# Mutating a nanobody against acyl carrier protein

Target, acyl carrier protein: MNNILESDVGKRVVAVISKKFNIKEEINGSANFINDFGADSIDVVELIMELEEEFGIEIPAEESEKILTADLAILYIQAHI

Starting nanobody, numbered sequentially along the chain: QVQLVESGGGLVQSGDSLRLSCTASGRLSDIYEVGWYRQAPGKRRELVADIDRDYTTYYADSVKGRFTISRDNTKDTVYLQMNSLKPEDTAVYYCNALSAKLFEEYWGKGTQVTVSS

This is the structural model for those sequences.
């Protein structure tokens, strides 16, 4: 989705993801980290830890298992800050 | 669970119009954002248009001025009006919904749009 990416949280999440995966182009909020960016399980864990640090929150393991797109990361963070 | 059903695809001529519908099996008013994506053979899936709960819209540059997205929460349906269709618009069109309430993202099965010259 595009509108969710334009939020303050959305822009910050996109920046973290783009840096982590060395993405130079515009990302699609529905793109899957594993299927579309080639992330393995370690890459996703590291991404979640980087998001926790960026926003000063803690993301439980059961919730982090669902966070496989920028859309879902932004939704979670917006609900917990 | 939310299920999305796309309809309205078909074979048309260049310059024709089509209207796609995406009907949700749950309350659309509970859905944060709904988007139309398309994927042509050998290409990546691309965002075409989306609309959020506040009726804020986005359009890809390739469709601006030709396509209009709208949302009818009373029918749990999102529409994509596609005018002045071009052969380049040929793709499978997918509906995608982002639910904040359920913390889930849903895809429809897609509907084929084919535009012949």
């Amino acid at each position: 989705m595009n509108n969710i990416l334009e939020s303050d949280v959305g822009k910050r999440v996109v920046a973290v993801i783009s840096k982590k995966f060395n993405i130079k182009e515009e990302i699609n909020g529905s793109a899957n980290f594993i299927n579309d960016f080639g992330a393995d399980s370690i890459d996703v864990v590291e991404l979640i830890m980087e998001l926790e640090e960026e926003f000063g929150i803690e993301i439980p393991a059961e919730e982090s298992e669902k966070i496989l797109t920028a859309d879902l990361a932004i939704l979670y963070i917006q609900a917990h800050i | 669970q939310v299920q999305l059903v796309e309809s309205g695809g078909g074979l048309v001529q260049s310059g024709d119009s089509l209207r796609l519908s995406c009907t949700a099996s749950g309350r659309l008013s509970d859905i944060y954002e709904v988007g139309w994506y398309r994927q042509a053979p050998g290409k990546r899936r691309e965002l075409v248009a989306d609309i959020d709960r506040d009726y804020t819209t986005y359009y890809a540059d390739s469709v601006k001025g030709r396509f209009t997205i709208s949302r009818d929460n009373t029918k749990d349906t999102v529409y994509l009006q596609m005018n002045s269709l071009k052969p380049e618009d040929t793709a499978v069109y997918y509906c995608n919904a982002l639910s904040a309430k359920l913390f889930e993202e849903y895809w429809g099965k897609g509907t084929q749009v084919t535009v012949s010259s």

Nothing here was measured: every structure and outcome is a computed prediction.

1. Q: The binder's Phe103, in CDR3, rests against the target's Lys66, Ile67, Leu72, Leu75 and Tyr76. How does F103L affect the predicted thermodynamic favourability of binding? A: It drops sharply. No reliable complex emerges, so the starting design stays. With the surrounding residues as they are, the smaller leucine may not replace the ring's hold on this largely hydrophobic patch.

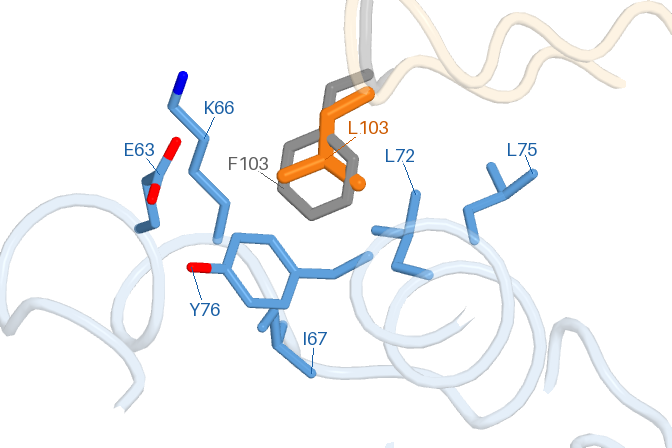
F103L near the target's Lys66, Leu72, Leu75 and Tyr76, with the old side chain gray, the new one orange and target residues blue. Here and below, any dashes link polar atoms that lie close in one sampled model; the description keeps to bonds found in a majority of the models.

2. Q: Next to Phe103, the binder's Glu104 only grazes the target's Leu72. Would the binder be expected to bind better or worse after F103L and E104A together? A: Worse, apparently. The placement is again uncertain, and the starting design stays. Removing the neighbouring acid does not seem enough to make leucine work in this setting.

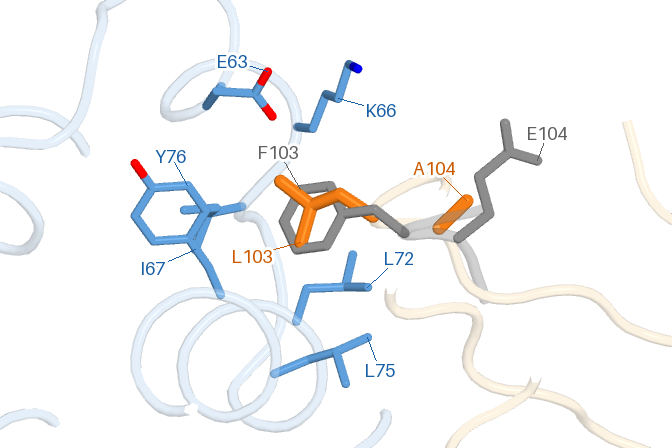
F103L and E104A near the target's Lys66, Leu72, Leu75 and Tyr76.

3. Q: The binder's Tyr32 in CDR1 lies against the target's Ile4 and Leu75, while its Asp52 in CDR2 brushes the target's Asn3. Is Y32W with D52N predicted to improve on the best design so far? A: No, it is a large step backward, with no dependable binding geometry. Tryptophan could be too bulky, or the lost charge could matter, but the pair cannot be separated.

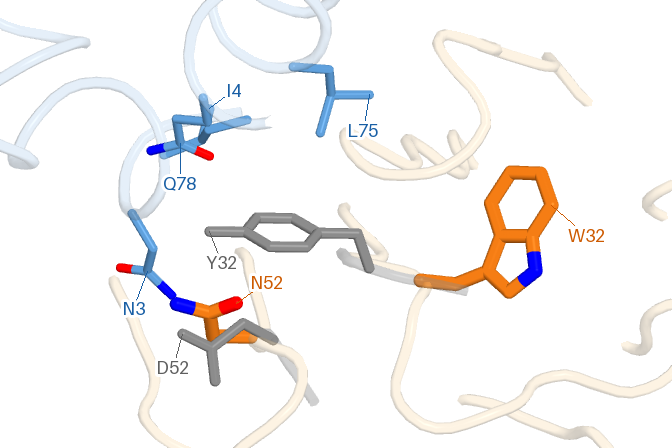
Y32W and D52N overlaid on the earlier pose, near the target's Asn3, Ile4, Leu75 and Gln78.

4. Q: The binder's Gly35 in CDR1 just reaches the target's Met1. Its Asp50 in CDR2 contacts the target's Asn2 and hydrogen-bonds to that residue's backbone and to Asn3. Do G35L and D50R make it a weaker binder in the model? A: No, predicted binding is about unchanged, and neither mutation is kept. The nanobody docks differently, with Arg50 against the target's Leu75 and Leu35 grazing Leu72. The tie therefore does not show that these larger residues fit the original arrangement.

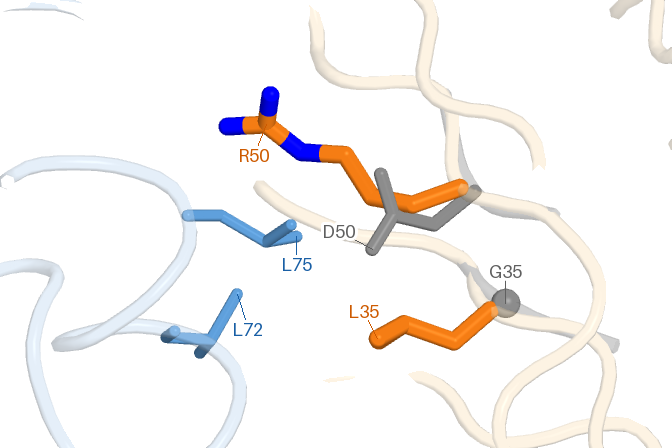
G35L and D50R near the target's Leu72 and Leu75, with the old binder overlaid on the new pose.

5. Q: The binder's Arg53 in CDR2 makes no consistent contact with the target. What does R53N do to the computed favourability of binding? A: It goes down. The complex becomes uncertain and the mutation is dropped. Direct contacts do not explain this, though the arginine might help through loop shape or overall charge.

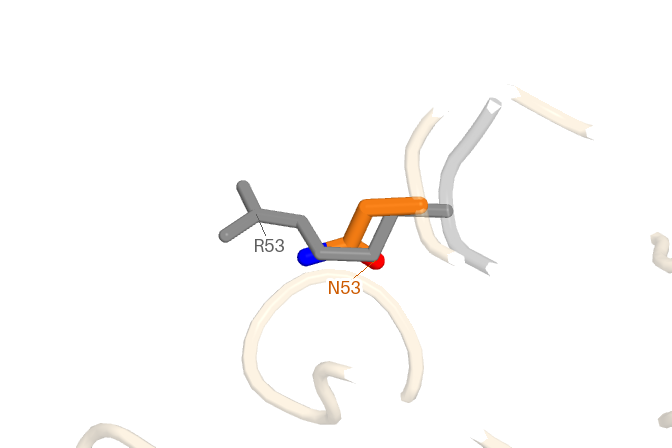
R53N, with no target residue close enough to draw.

6. Q: The binder's Leu102 in CDR3 has no lasting contact with the target. Is binding predicted to be better or worse after L102P? A: Worse, and no trustworthy pose is found. Proline restricts the backbone and removes its amide hydrogen, which may disturb the loop that presents Phe103. Leucine stays.

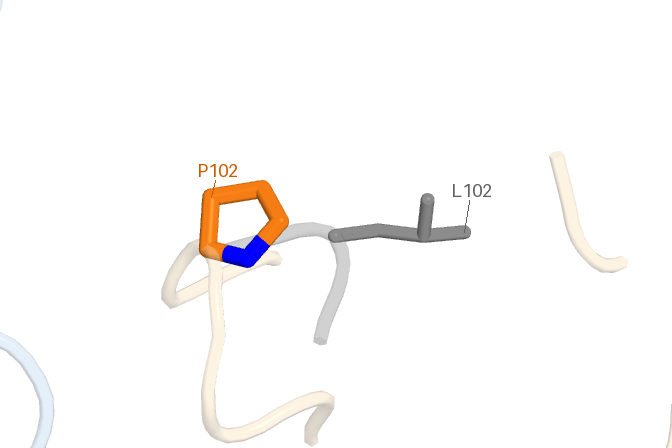
L102P overlaid on the earlier pose, with no target residue close enough to draw.

7. Q: The binder's Glu33 in CDR1 touches the target's Met1 and Asn3 and hydrogen-bonds to the backbone of Asn3 and Ile4. Its Glu105 in CDR3 touches the target's Ser30, hydrogen-bonds to Thr69 and presses against Asp71, a like charge. Is E33A with E105D a predicted improvement? A: Yes, and it becomes the best design so far. Ala33 keeps the Met1 contact, while Asp105 now lies against Leu72. The binder's framework Arg45 gains a salt bridge to the target's Asp36 and hydrogen bonds involving Asn28 and Ser30. Meanwhile, the binder's Leu47 leaves Met1, and its Asp50 loses its packing against Asn2 and its bond to Asn3. Less repulsion from Asp71 and the new salt bridge plausibly outweigh the losses, but neither mutation can be credited alone.

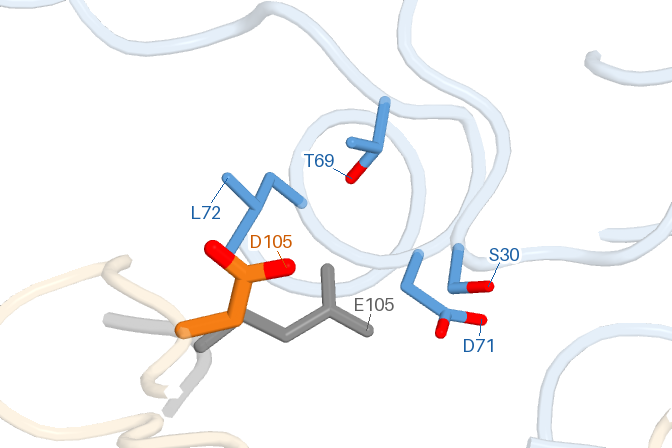
E105D near the target's Ser30, Thr69, Asp71 and Leu72.

8. Q: The binder's Leu98 in CDR3 nestles against the target's Met1, Asp71 and Leu75. Does L98G weaken predicted binding? A: Yes, greatly, and the model no longer places the binder reliably. Glycine probably leaves a gap where a hydrophobic side chain linked the target's N-terminus to the helix bearing Leu75. Leucine is retained.

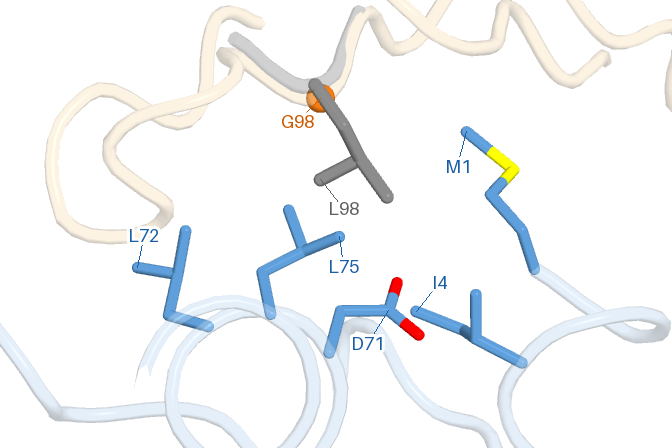
L98G overlaid on the earlier pose, near the target's Met1, Asp71, Leu72 and Leu75.

9. Q: The binder's Asp50 now touches the target's Met1 and hydrogen-bonds to the backbone of Asn2. How does the modelled favourability of binding respond to D50W? A: It falls steeply, with no convincing complex, so aspartate stays. Tryptophan cannot accept that hydrogen bond and probably crowds the N-terminus. This fits step 4, where the variant with a large residue here docked differently.

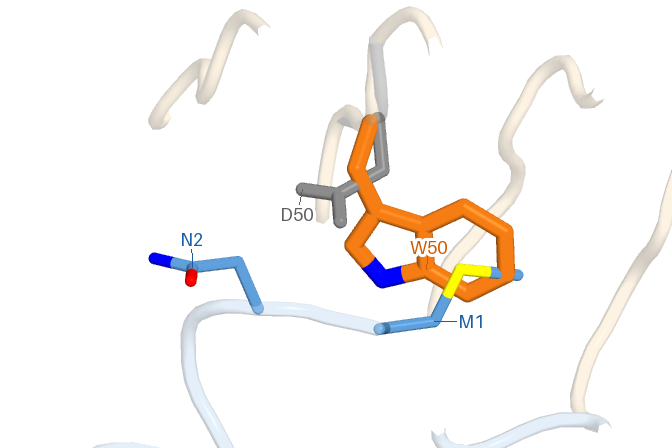
D50W overlaid on the earlier pose, near the target's Met1 and Asn2.

10. Q: The binder's Tyr58 in CDR2 leans on the target's Asn2, and its Ala100 in CDR3 skims the target's Leu75. Should Y58F with A100P bind better or worse, according to the model? A: Much worse. The pose is unresolved and the pair is discarded. Proline could distort CDR3, or the tyrosine hydroxyl could matter, and this step alone cannot say which.

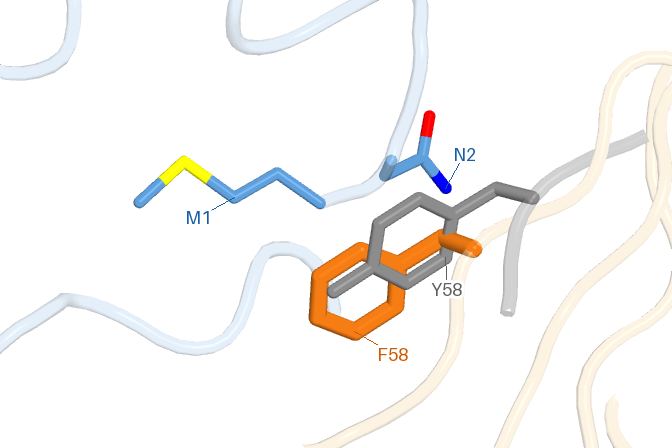
Y58F near the target's Met1 and Asn2.

11. Q: In the best design so far, the binder's Phe103 sits against the target's Leu75, Tyr76, Ala79 and His80. Is F103L predicted to be an improvement here? A: Yes, and it is carried forward. Leu103 settles among the target's Glu63, Lys66, Leu72 and Tyr76, and the binder's Tyr37 gains a hydrogen bond to the target's Ser30. The same mutation hurts in step 1, so its value depends on E33A, E105D or both. Those changes shift the ring along the helix, and leucine may suit the adjusted interface better.

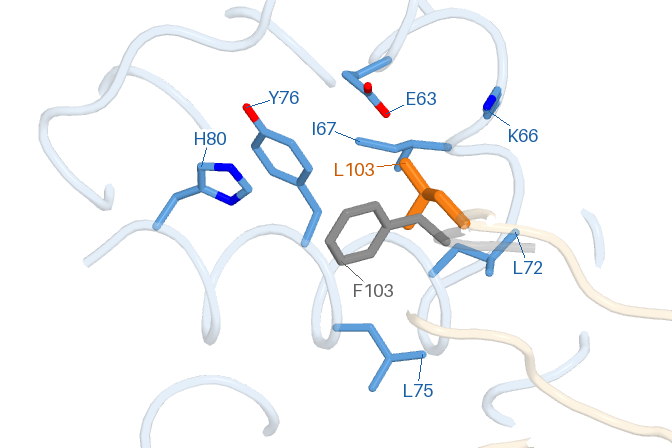
F103L near the target's Glu63, Lys66, Leu72, Leu75, Tyr76 and His80.

12. Q: The binder's Glu104 still makes only glancing contact with the target's Leu72. Does E104A make this a weaker binder in the prediction? A: No, a stronger one, and the mutation is kept. Ala104 grazes Leu72 just as lightly, and the backbone of the binder's Leu102 loses a hydrogen bond to the target's Lys66. The contacts do not account for the gain. Shedding a negative charge near an acidic target may help.

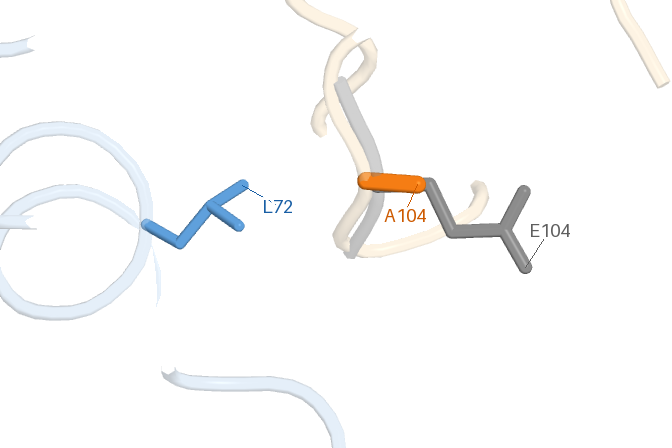
E104A beside the target's Leu72.

13. Q: The binder's Leu103 contacts the target's Glu63, Lys66, Leu72 and Tyr76. How is the predicted favourability of binding affected by the reversion L103F? A: It goes down, so leucine stays. The ring still reaches Lys66, Leu72 and Tyr76, but trades Glu63 for Ile67. Together with step 11, this suggests that the branched side chain fits better once positions 33 and 105 have changed.

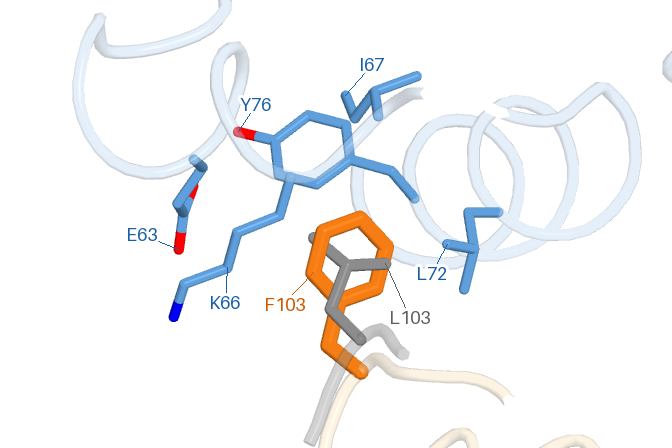
L103F near the target's Glu63, Lys66, Ile67, Leu72 and Tyr76.

14. Q: The binder's Tyr58 still rests on the target's Asn2. Is better or worse binding expected after Y58F alone? A: Neither, it should be similar, and tyrosine stays. Phe58 makes the same contact, so the hydroxyl appears dispensable. That points to A100P as the likelier problem in step 10, although the background has since changed.

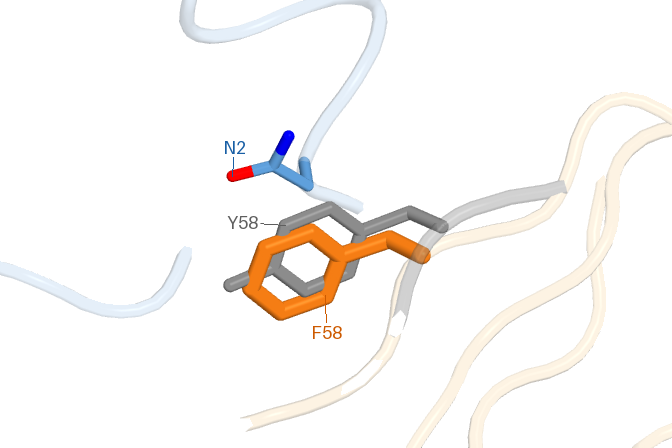
Y58F beside the target's Asn2.

15. Q: The binder's Leu98 now fits against the target's Met1, Asp71, Leu72 and Leu75. Would L98R be a predicted improvement on the best design so far? A: No, it is a major setback, with no credible docking. Arginine might in principle pair with Asp71, but it brings a long, charged side chain into mostly nonpolar surroundings. With glycine also disfavoured, the site seems to need moderate hydrophobic bulk.

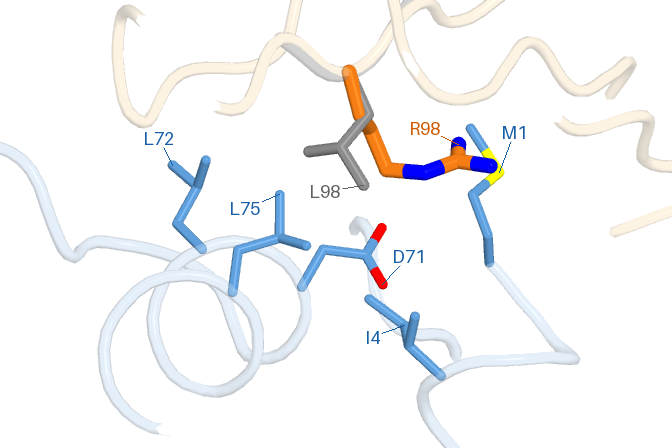
L98R overlaid on the earlier pose, near the target's Met1, Asp71, Leu72 and Leu75.

16. Q: The binder's Ala104 lightly brushes the target's Leu72. Does A104W weaken the modelled binding? A: Yes, by a wide margin, and the binder's position becomes uncertain. Tryptophan may crowd the interface or reshape CDR3. Alanine stays, and its advantage over glutamate too suggests that small and neutral suits this position.

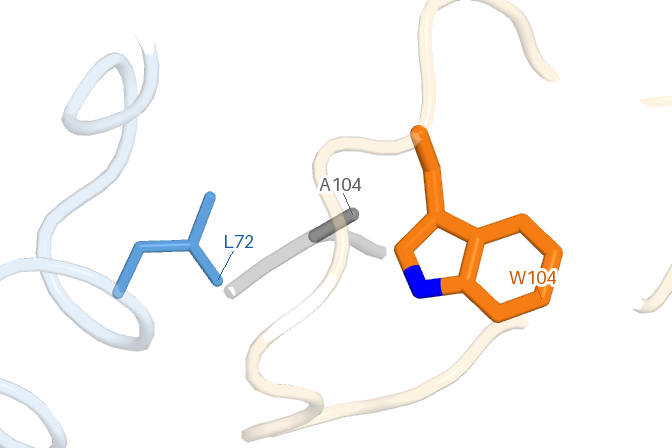
A104W overlaid on the earlier pose, beside the target's Leu72.

The best design overall comes from step 12 and carries E33A, F103L, E104A and E105D. It has a confidently modelled interface and is predicted to bind far better than the start.

Final sequence: QVQLVESGGGLVQSGDSLRLSCTASGRLSDIYAVGWYRQAPGKRRELVADIDRDYTTYYADSVKGRFTISRDNTKDTVYLQMNSLKPEDTAVYYCNALSAKLLADYWGKGTQVTVSS

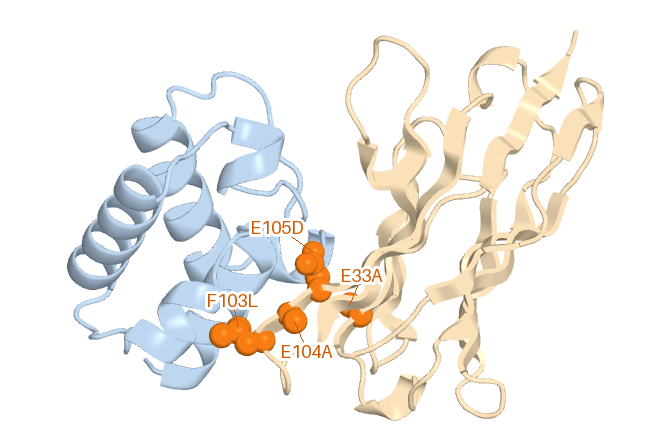
The final complex, with the target pale blue, the binder pale orange and side chains that differ from the start as orange spheres.

For this target, the predictions favor hydrophobic coverage of the N-terminus and the helical surface around Leu72, Leu75 and Tyr76. The binder's Leu98 spans the two, and its Tyr32 covers the target's Ile4 and Leu75. Binder position 103 is best as leucine, but only with Ala33 and Asp105 already in place among the designs tried. Position 104 is best small and neutral.

Around that core, the predictions favor a compact hydrogen-bond acceptor, the binder's Asp50, facing the backbone of the target's Asn2. Either tyrosine or phenylalanine serves at binder position 58. In the final model, the binder's framework Arg44 and Arg45 pair with the target's Glu25 and Asp36, and its Tyr37 hydrogen-bonds to Ser30, though none of these is tested by mutation.

The predictions argue against glycine or arginine at binder position 98, tryptophan at 50 or 104, proline at 102 and probably 100, and asparagine in place of Arg53. More tentatively, they favor keeping the binder's acidic side chains away from the target's Asp71.